Designing an antibody against a Nocardia DUF4351 protein

The target is a DUF4351 domain-containing protein from Nocardia sp. BMG51109, and the binder is an antibody Fv.

The target sequence, which may be one domain of the protein, is: MMTLAERLEARGREEGLAQGRAEGLAQGRAEGWAAVLIEEMTDRFGTLPDDTIQRIRSASLDQLRAWTKRVLRAQTIEEIFA

The starting design is: VH: EVQLVESGGGLVQPKGSLKLSCAASGFTFSSKSMNWVRQAPGKGLEWVARIGSLSPDSVTYYADSVKDRFTISRDDSQSMLYLQMNNLKTEDTAMYYCVRTPFDYWGQGTSVTVSS VL: DIQMTQSPASLSASVGETVTITCRASGNIYKYLAWFQQKQGKSPQLLVYNAKSLADGVPSRFSGSGSGTQYSLKINSLQPEDFGSYYCQHYGKVSTTFGGGTKLEIK

The predicted pose of the binder on its target:
């Protein structure tokens, strides 16, 4: 027979695991998109400075998706970020 | 070892045509954007054209001085870069270099002379 | 469109001296700048990228610096093999541009 404390603990553990997994997946997707974008920009323009790389790696998934769509047609690096 | 070897240069008359080739080896050619850069005798470097790596949507870019006269192309199955040069002018006289982005490896160049 | 003004156009120096070559852009180029060395009769070779990062195998007597519109290449303790031409390049756009060059000659 589980006590109230034991049931509350189990529920807290389940919610914590679900939260951690969702956050891990979102971060993994953002890191993956950032790596692809850095690779594409490097190939199209040249080696990127650290502050440009940090800007890409700190961006949201939505920003990364928008920038990645622009990279294929961009004539300047700054057009990608506009 | 990365190698880029240009060929196809020579003497040509104004308004003539010439096609340059660049044989690439030592890297995955299809994954790199490629460029032509030229240098007139005794002068500086001038970027001429670029072709992207994403086939079949490889995007091409040209310097204003050669736009509509030159065509850059690539054959990824043979690891070859090309530059078709039409309606040549005396100011196109230069050494032409094959260069991969990010400009870390250059070929030895092939010489083009446009003279009457 | 961004124009690159490189100076000086030519420079004479002795072995052991320190020299500085500058490249000025007509607008901010955000450190998307490279330096190349071209020895007589040879292809250009990458020296510096990202304004201050040395390419593999480049001696530490070479250093790049700058930000915004002003960039420099410094060569400390000049060696006989350093003579030749030097070019800056702005690569923040696909239609990349080179500076006019600096010819470094032995005095």
């Amino acid at each position: 027979m589980m006590t109230l404390a034991e049931r509350l603990e189990a529920r807290g553990r389940e919610e914590g695991l679900a939260q951690g997994r969702a956050e891990g997946l979102a971060q993994g997707r953002a890191e993956g998109w950032a790596a692809v974008l850095i690779e594409e920009m490097t190939d199209r323009f040249g080696t990127l400075p650290d502050d440009t790389i940090q800007r890409i790696r700190s961006a949201s998934l939505d920003q990364l998706r928008a920038w990645t769509k622009r990279v294929l047609r961009a004539q300047t690096i700054e057009e990608i970020f506009a | 070892e990365v190698q880029l070897v240009e060929s196809g240069g020579g003497l040509v008359q104004p308004k003539g045509s010439l096609k340059l080739s660049c044989a690439a080896s030592g890297f995955t050619f299809s994954s790199k954007s490629m460029n032509w850069v030229r240098q007139a005798p005794g002068k500086g470097l001038e970027w001429v054209a670029r072709i992207g790596s994403l086939s079949p949507d490889s995007v091409t870019y040209y310097a204003d001085s050669v736009k509509d006269r030159f065509t850059i192309s690539r054959d990824d199955s043979q690891s070859m870069l090309y530059l078709q040069m039409n309606n040549l002018k005396t100011e196109d006289t230069a050494m032409y270099y094959c260069v991969r982005t990010p400009f870390d490896y250059w070929g030895q160049g092939t010489s083009v002379t446009v003279s009457s | 469109d961004i124009q690159m003004t490189q100076s000086p156009a030519s420079l004479s120096a002795s072995v052991g001296e320190t020299v500085t070559i500058t490249c000025r852009a007509s607008g901010n180029i955000y450190k998307y700048l490279a330096w190349f060395q071209q020895k007589q009769g040879k292809s250009p070779q990458l020296l510096v990228y990202n304004a201050k990062s040395l390419a593999d195998g480049v001696p530490s007597r070479f250093s790049g610096s700058g930000s915004g519109t002003q960039y420099s290449l410094k060569i400390n303790s000049l060696q006989p093999e350093d003579f030749g031409s030097y070019y800056c390049q702005h690569y923040g756009k696909v239609s990349t541009t080179f500076g006019g060059g600096t010819k470094l000659e032995i005095k």

The site covers two stretches of the target. One runs from T42 to T52, with a loop at G46 to P49 between helical residues, and the other from A74 to E78. Initially, heavy-chain S33 and S53 hydrogen-bond to target D43, while the light chain lies along the loop and pairs backbone to backbone with target Q75 and I77. Numbering is sequential along each chain. All structures and binding outcomes here are computed predictions, not measurements.

In the first round, would the variant with light-chain Y32->F and Y49->H be expected to bind less well than the starting design? No, far better binding is predicted, and both mutations carry forward. Without its hydroxyl, light-chain 32 gives up a hydrogen bond to target T52 but packs against L48 and T52 as well as P49 and I77, a largely nonpolar patch that plausibly suits phenylalanine. The framework histidine adds a hydrogen bond to target T47, and light-chain K31 gains a salt bridge to target D51. Neither mutation can be credited alone.

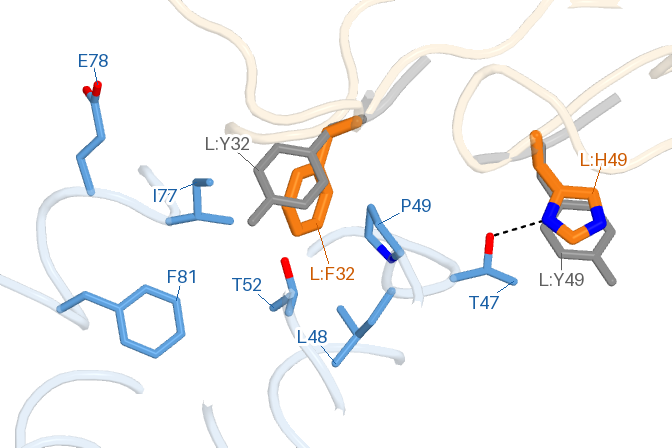
Light-chain Y32->F and Y49->H near target T47, P49, T52 and I77, with old side chains gray, new ones orange and target residues blue. In every panel, a dashed line is a polar contact in that particular model; the text follows the consensus of the predictions, so the two can differ.

Relative to the best design so far, would heavy-chain P102->G with light-chain Y30->D be expected to raise or lower binding? Lower it sharply, the prediction says. In CDR-L1, a ring resting on target I77 and E78 becomes a negative charge beside E78, which probably repels it. In CDR-H3, proline lies against target G46 and T47, whereas glycine only grazes G46.

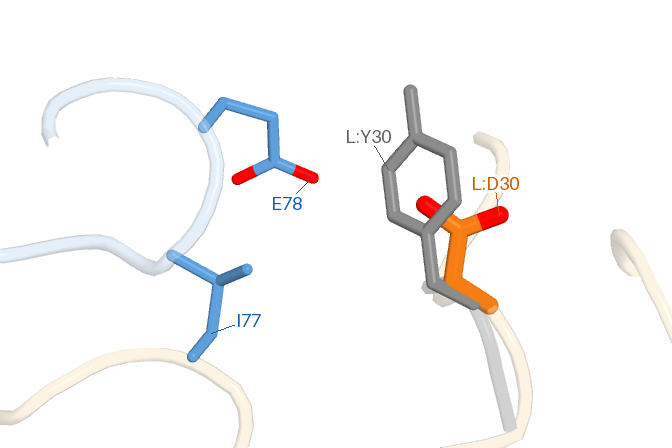
Light-chain Y30->D beside target I77 and E78.

What happens to binding with heavy-chain S55->K and P102->K? It is predicted to stay about level, and the pair is not kept. Heavy-chain 55, in CDR-H2, has no lasting contact with the target as either serine or lysine. Lysine at heavy-chain 102 still meets target G46 but leaves T47, while heavy-chain T101 picks up target F45, so gains and losses may offset each other.

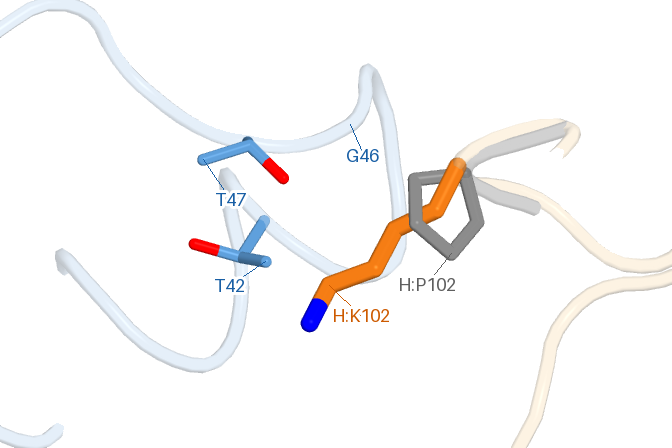
Heavy-chain P102->K with target T42, G46 and T47.

If we make light-chain N50->Y and K93->Y, do we lose affinity? Yes, predicted affinity falls steeply. The asparagine in CDR-L2 hydrogen-bonds to target T47 and the L48 backbone, and the lysine in CDR-L3 rests on target T76. The variant cannot be placed reliably, so its contacts are unknown, and crowding by the new rings is only a guess.

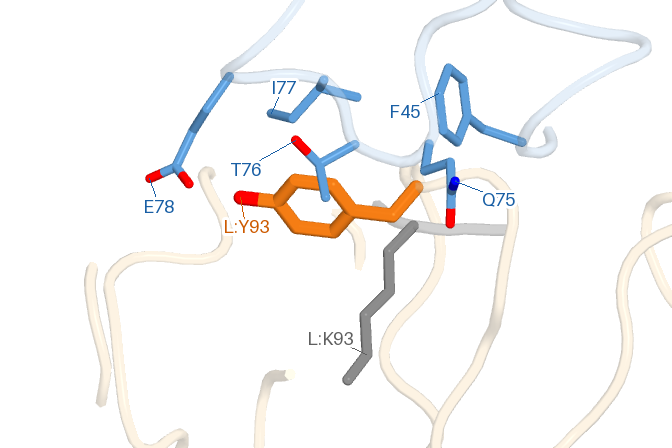
Light-chain K93->Y, laid onto the earlier design's pose, near target Q75, T76 and I77.

Any binding penalty from heavy-chain K32->L and S33->G? Yes, a large one is computed. In CDR-H1 the lysine only brushes target D43, but the serine hydrogen-bonds to both its side chain and its backbone. Glycine lacks the hydroxyl and may loosen the loop, although no dependable model of the new complex shows this.

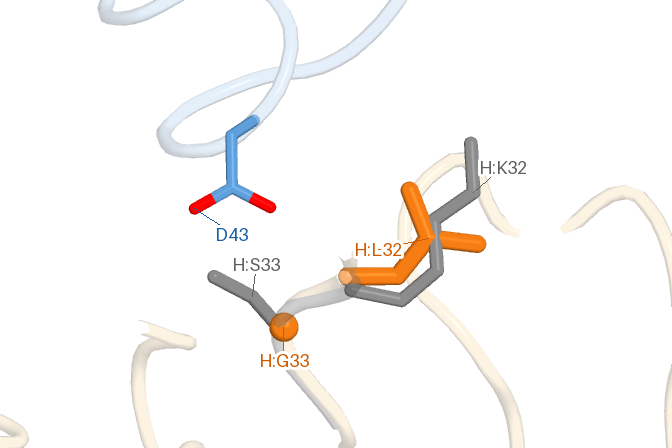
Heavy-chain K32->L and S33->G, laid onto the earlier design's pose, beside target D43.

Would the variant with light-chain Y30->P and V94->I be expected to bind less well than the best design so far? Yes, weaker binding is predicted. Isoleucine keeps valine's backbone bond to target Q75 and also reaches R44 and F45. Proline, however, gives up tyrosine's packing on target I77 and E78, and light-chain H49 and N50 lose their hydrogen bonds to target T47. These losses seem to outweigh the added packing.

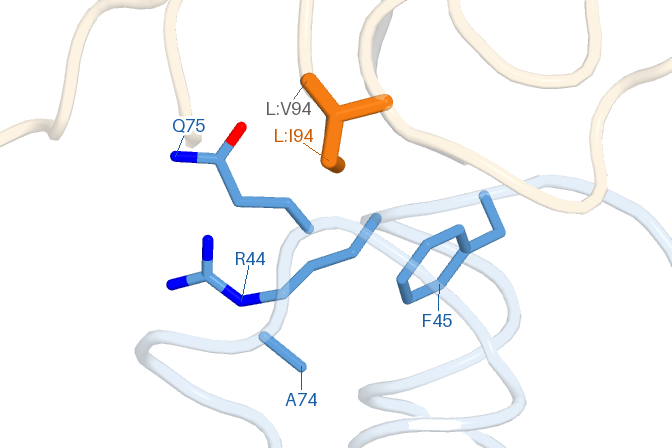
Light-chain V94->I with target R44, F45, A74 and Q75.

Would heavy-chain P102->K with light-chain N50->S be expected to raise or lower binding? Raise it, by the prediction, and both mutations join the best design so far. The lysine retains contact with target G46 and the serine with P49, but both positions let go of target T47, and asparagine's bond to the L48 backbone disappears. The contacts do not explain the gain. The lysine's earlier neutral showing points toward the serine, though neither is tested alone.

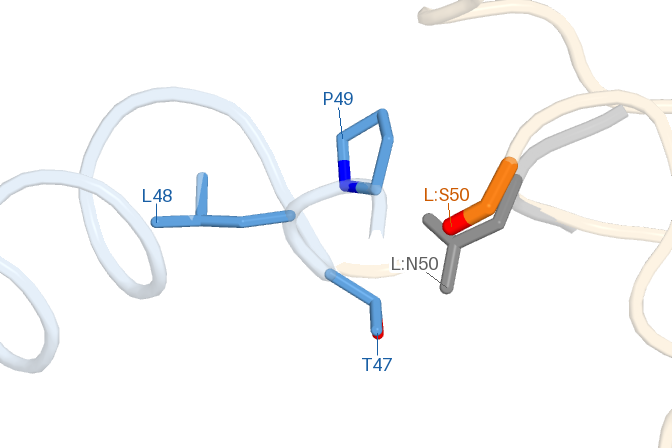
Light-chain N50->S beside target T47, L48 and P49.

What happens to binding with light-chain Y30->N and S50->N? It is expected to drop a long way. The restored asparagine at light-chain 50 regains target T47 and the L48 backbone, but the one at 30 hardly reaches target E78, where tyrosine packs. Heavy-chain S33 and S53 also lose hydrogen bonding to target D43, suggesting that the whole antibody sits differently.

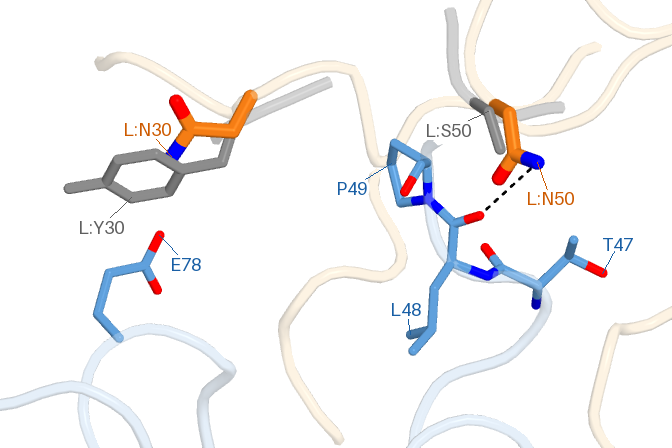
Light-chain Y30->N and S50->N with target T47, L48, P49 and E78.

If we make light-chain F32->Y and Y91->L, do we lose affinity? Yes, modelled affinity falls greatly. Tyrosine at light-chain 32 recovers its hydrogen bond to target T52 but leaves L48. In CDR-L3, leucine touches target F45 in place of the old packing on G46 and bond to the T47 backbone. The salt bridge to target D51 goes too, so a poorer fit along the loop is a plausible cause.

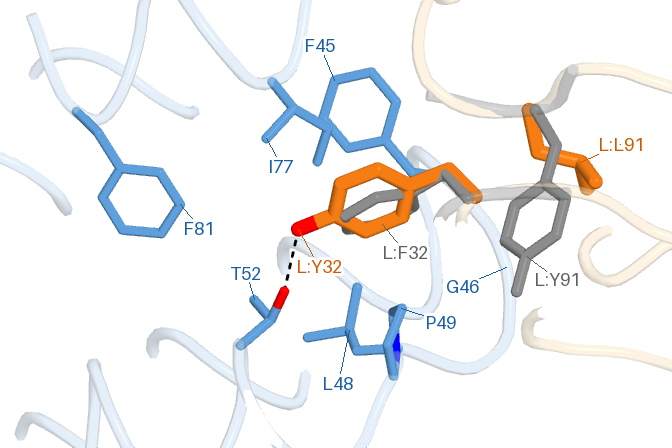
Light-chain F32->Y and Y91->L among target F45, G46, L48, P49, T52 and I77.

Any binding penalty from heavy-chain S53->A and T101->L? Yes, a penalty is predicted. Alanine has no hydroxyl to continue serine's hydrogen bond to target D43. Leucine trades threonine's contact with target F45 for D43 and G46, and heavy-chain S33 loses its bonds to D43. Giving an acidic group a greasy neighbour in place of hydrogen-bond donors is probably costly.

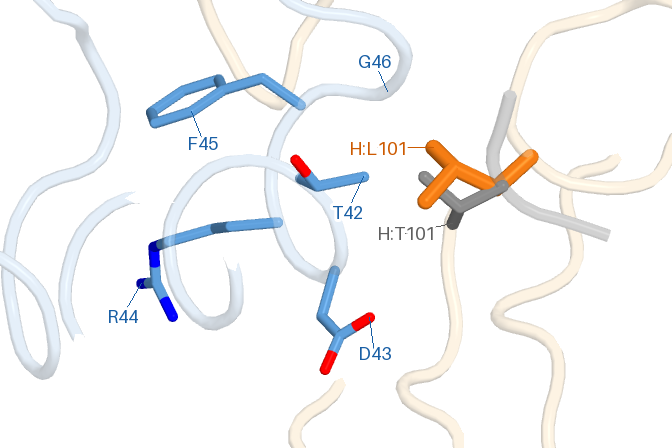
Heavy-chain T101->L beside target D43, F45 and G46.

Would the variant with heavy-chain T101->D and light-chain N28->S be expected to bind less well than the best design so far? Yes, much weaker binding is predicted. The threonine lies against target F45, while the asparagine only skims target E78. No trustworthy placement emerges for the variant, but aspartate may be ill suited to a spot near the target's nonpolar F45 and acidic D43.

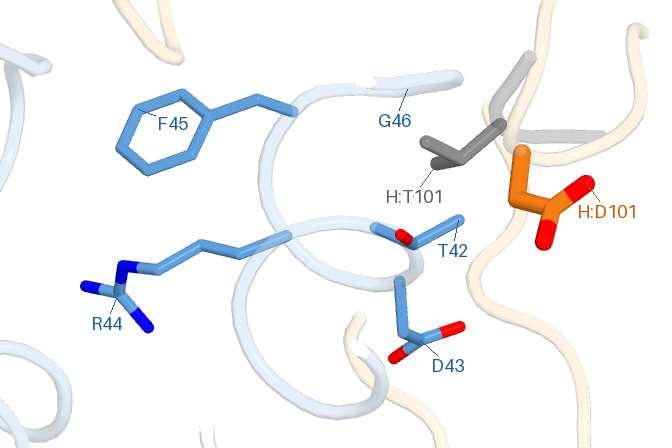
Heavy-chain T101->D, laid onto the earlier design's pose, near target D43, R44 and F45.

Would light-chain Y30->R and F32->T be expected to raise or lower binding? Lower it, by a wide predicted margin. Arginine replaces packing on target E78 with a salt bridge, but threonine holds only P49 of the patch that phenylalanine covers. Hydrogen bonding to target D43 also thins. The charge pair apparently cannot make up for this, nor can new contacts from heavy-chain L54 to target L4 and R7.

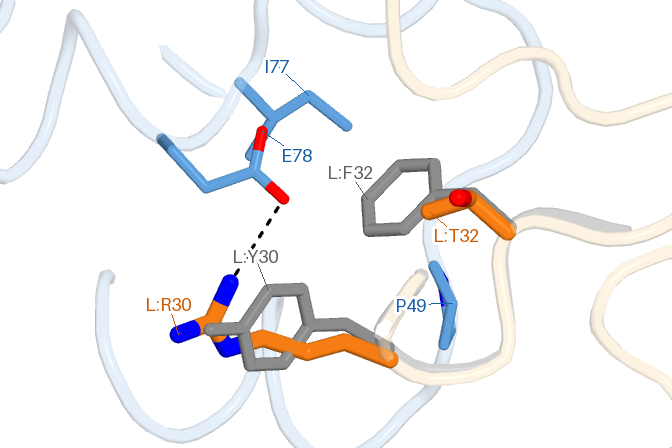
Light-chain Y30->R and F32->T near target P49, I77 and E78, with the old binder laid onto the new pose.

What happens to binding with heavy-chain K32->V and R50->N? It is computed to stay roughly the same, and neither mutation is adopted. Valine, like lysine, scarcely meets target D43. Asparagine drops arginine's hydrogen bond to the target R44 backbone, while light-chain V94 gains target F45. That bond seems dispensable, or at least easily offset.

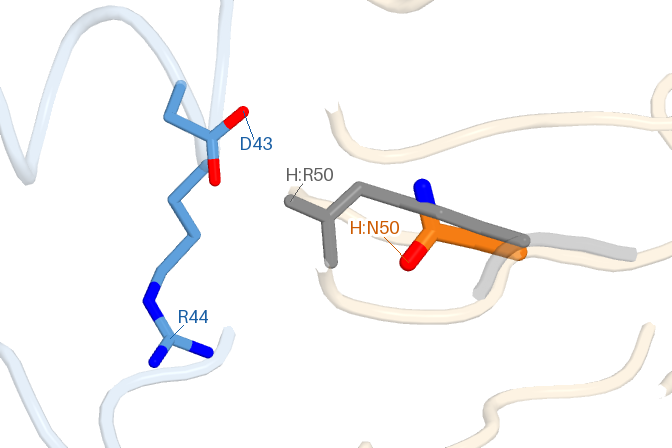
Heavy-chain R50->N with target D43 and R44.

If we make light-chain F32->L and Y91->H, do we lose affinity? Yes, a large loss is predicted. Leucine keeps target P49 and I77 but misses L48 and T52. Histidine bonds to the target F45 backbone, giving up tyrosine's hold on G46 and T47. The smaller side chains appear to cover this surface less fully.

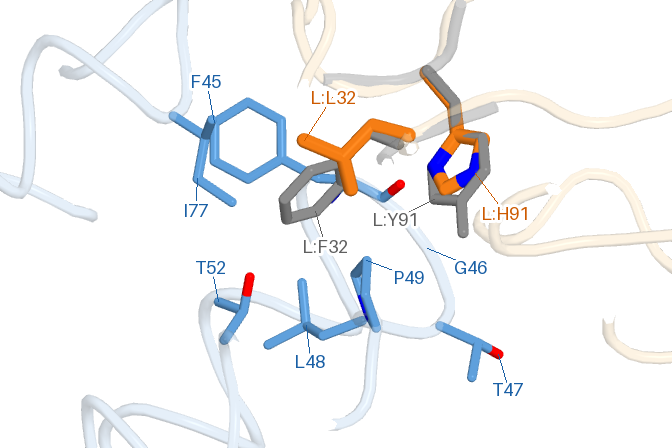
Light-chain F32->L and Y91->H along target F45 to P49, T52 and I77.

Any binding penalty from light-chain S50->Y and V94->T? Yes, a severe one is expected. The serine sits against target P49 and the valine against R44 and Q75, but the variant has no reliable bound arrangement to compare. Both rounds with tyrosine at light-chain 50 end this way, suggesting limited room there, though the more polar threonine may contribute.

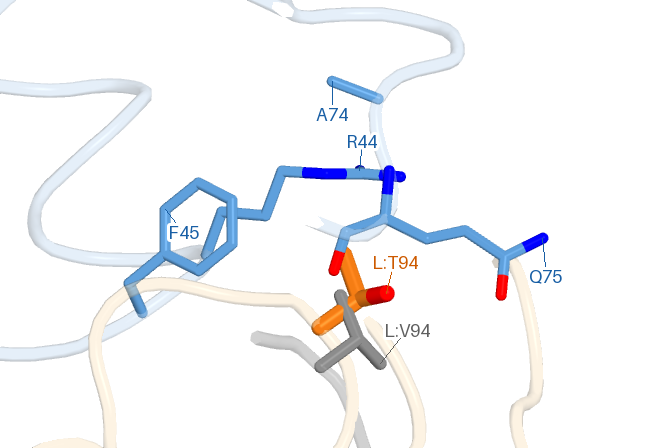
Light-chain V94->T, laid onto the earlier design's pose, near target R44, F45 and Q75.

Would the variant with light-chain K31->L and F32->M be expected to bind less well than the best design so far? Yes, far weaker binding is predicted. Leucine preserves lysine's contact with target P49 but cannot form its salt bridge to D51. Methionine reaches target P49 and I77 without L48 or T52, so a flexible chain may be a poor substitute for the flat ring.

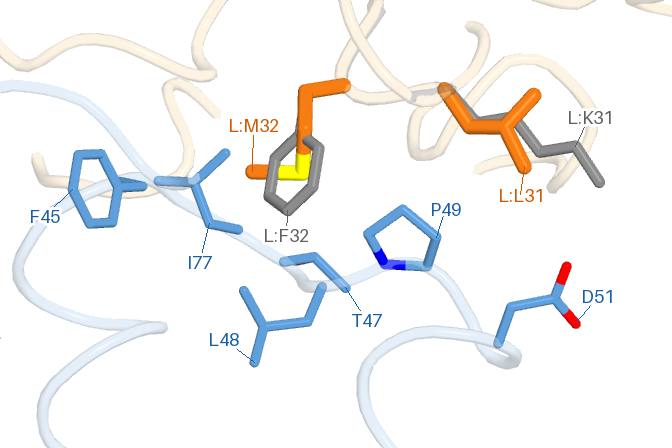
Light-chain K31->L and F32->M near target L48, P49, D51 and I77, with the old binder laid onto the new pose.

Would light-chain Y30->N and F32->Y be expected to raise or lower binding? Lower it substantially, according to the model. Asparagine hydrogen-bonds to target E78 and the new tyrosine to target T52, at the expense of packing on E78 and L48. Such bonds must compete with water and may be worth less than the packing they replace.

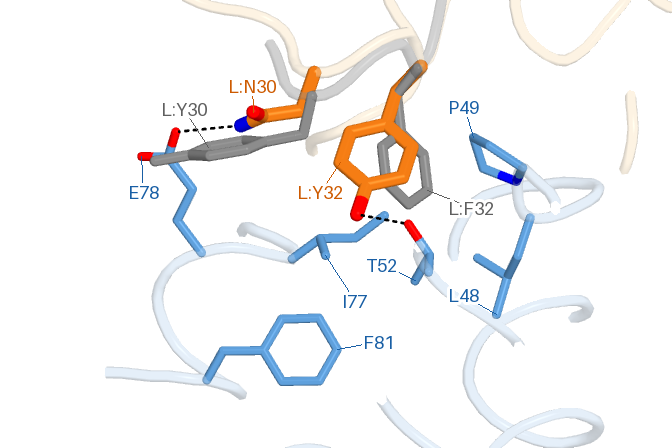
Light-chain Y30->N and F32->Y with target L48, P49, T52, I77 and E78.

The best design overall comes from the seventh round and carries light-chain Y32->F, Y49->H and N50->S with heavy-chain P102->K. It is predicted to bind far better than the starting design, through a confidently modelled interface.

Its sequence is: VH: EVQLVESGGGLVQPKGSLKLSCAASGFTFSSKSMNWVRQAPGKGLEWVARIGSLSPDSVTYYADSVKDRFTISRDDSQSMLYLQMNNLKTEDTAMYYCVRTKFDYWGQGTSVTVSS VL: DIQMTQSPASLSASVGETVTITCRASGNIYKFLAWFQQKQGKSPQLLVHSAKSLADGVPSRFSGSGSGTQYSLKINSLQPEDFGSYYCQHYGKVSTTFGGGTKLEIK

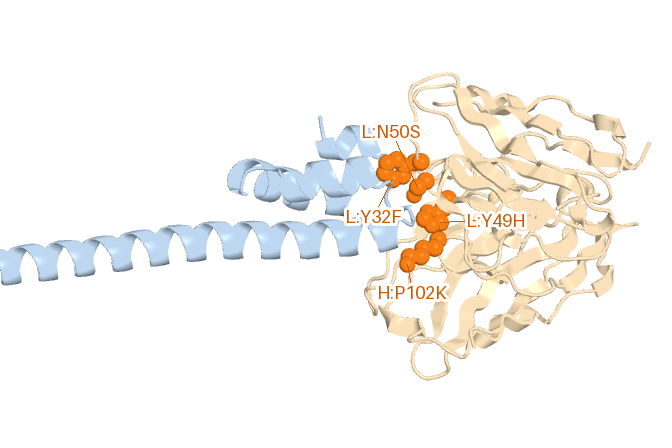
The whole final complex, with the target pale blue, the binder pale orange and side chains that differ from the start as orange spheres.

What does this target want from a binder? Because the mutations come in pairs, preferences at single positions are inferences. The predictions favor phenylalanine at light-chain 32, covering target L48, P49, T52 and I77, alongside tyrosine at light-chain 30 against target E78 and lysine at light-chain 31 opposite target D51. Along the target's G46 to P49 loop, they favor light-chain Y91, H49 and a small S50. They also favor keeping the hydroxyls of heavy-chain S33 and S53 at target D43. The final interface retains backbone bonds from light-chain G92 and V94 to target I77 and Q75, while heavy-chain 32, 50 and 55 appear tolerant of some change, and heavy-chain 102 accepts lysine.

The predictions argue against a hydroxyl or a non-aromatic side chain at light-chain 32, removing the rings at light-chain 30 or 91, bulk at light-chain 50, and acidic residues near target D43 or E78. On the light-chain side, they favor preserving aromatic packing over trading it for a new hydrogen bond or salt bridge.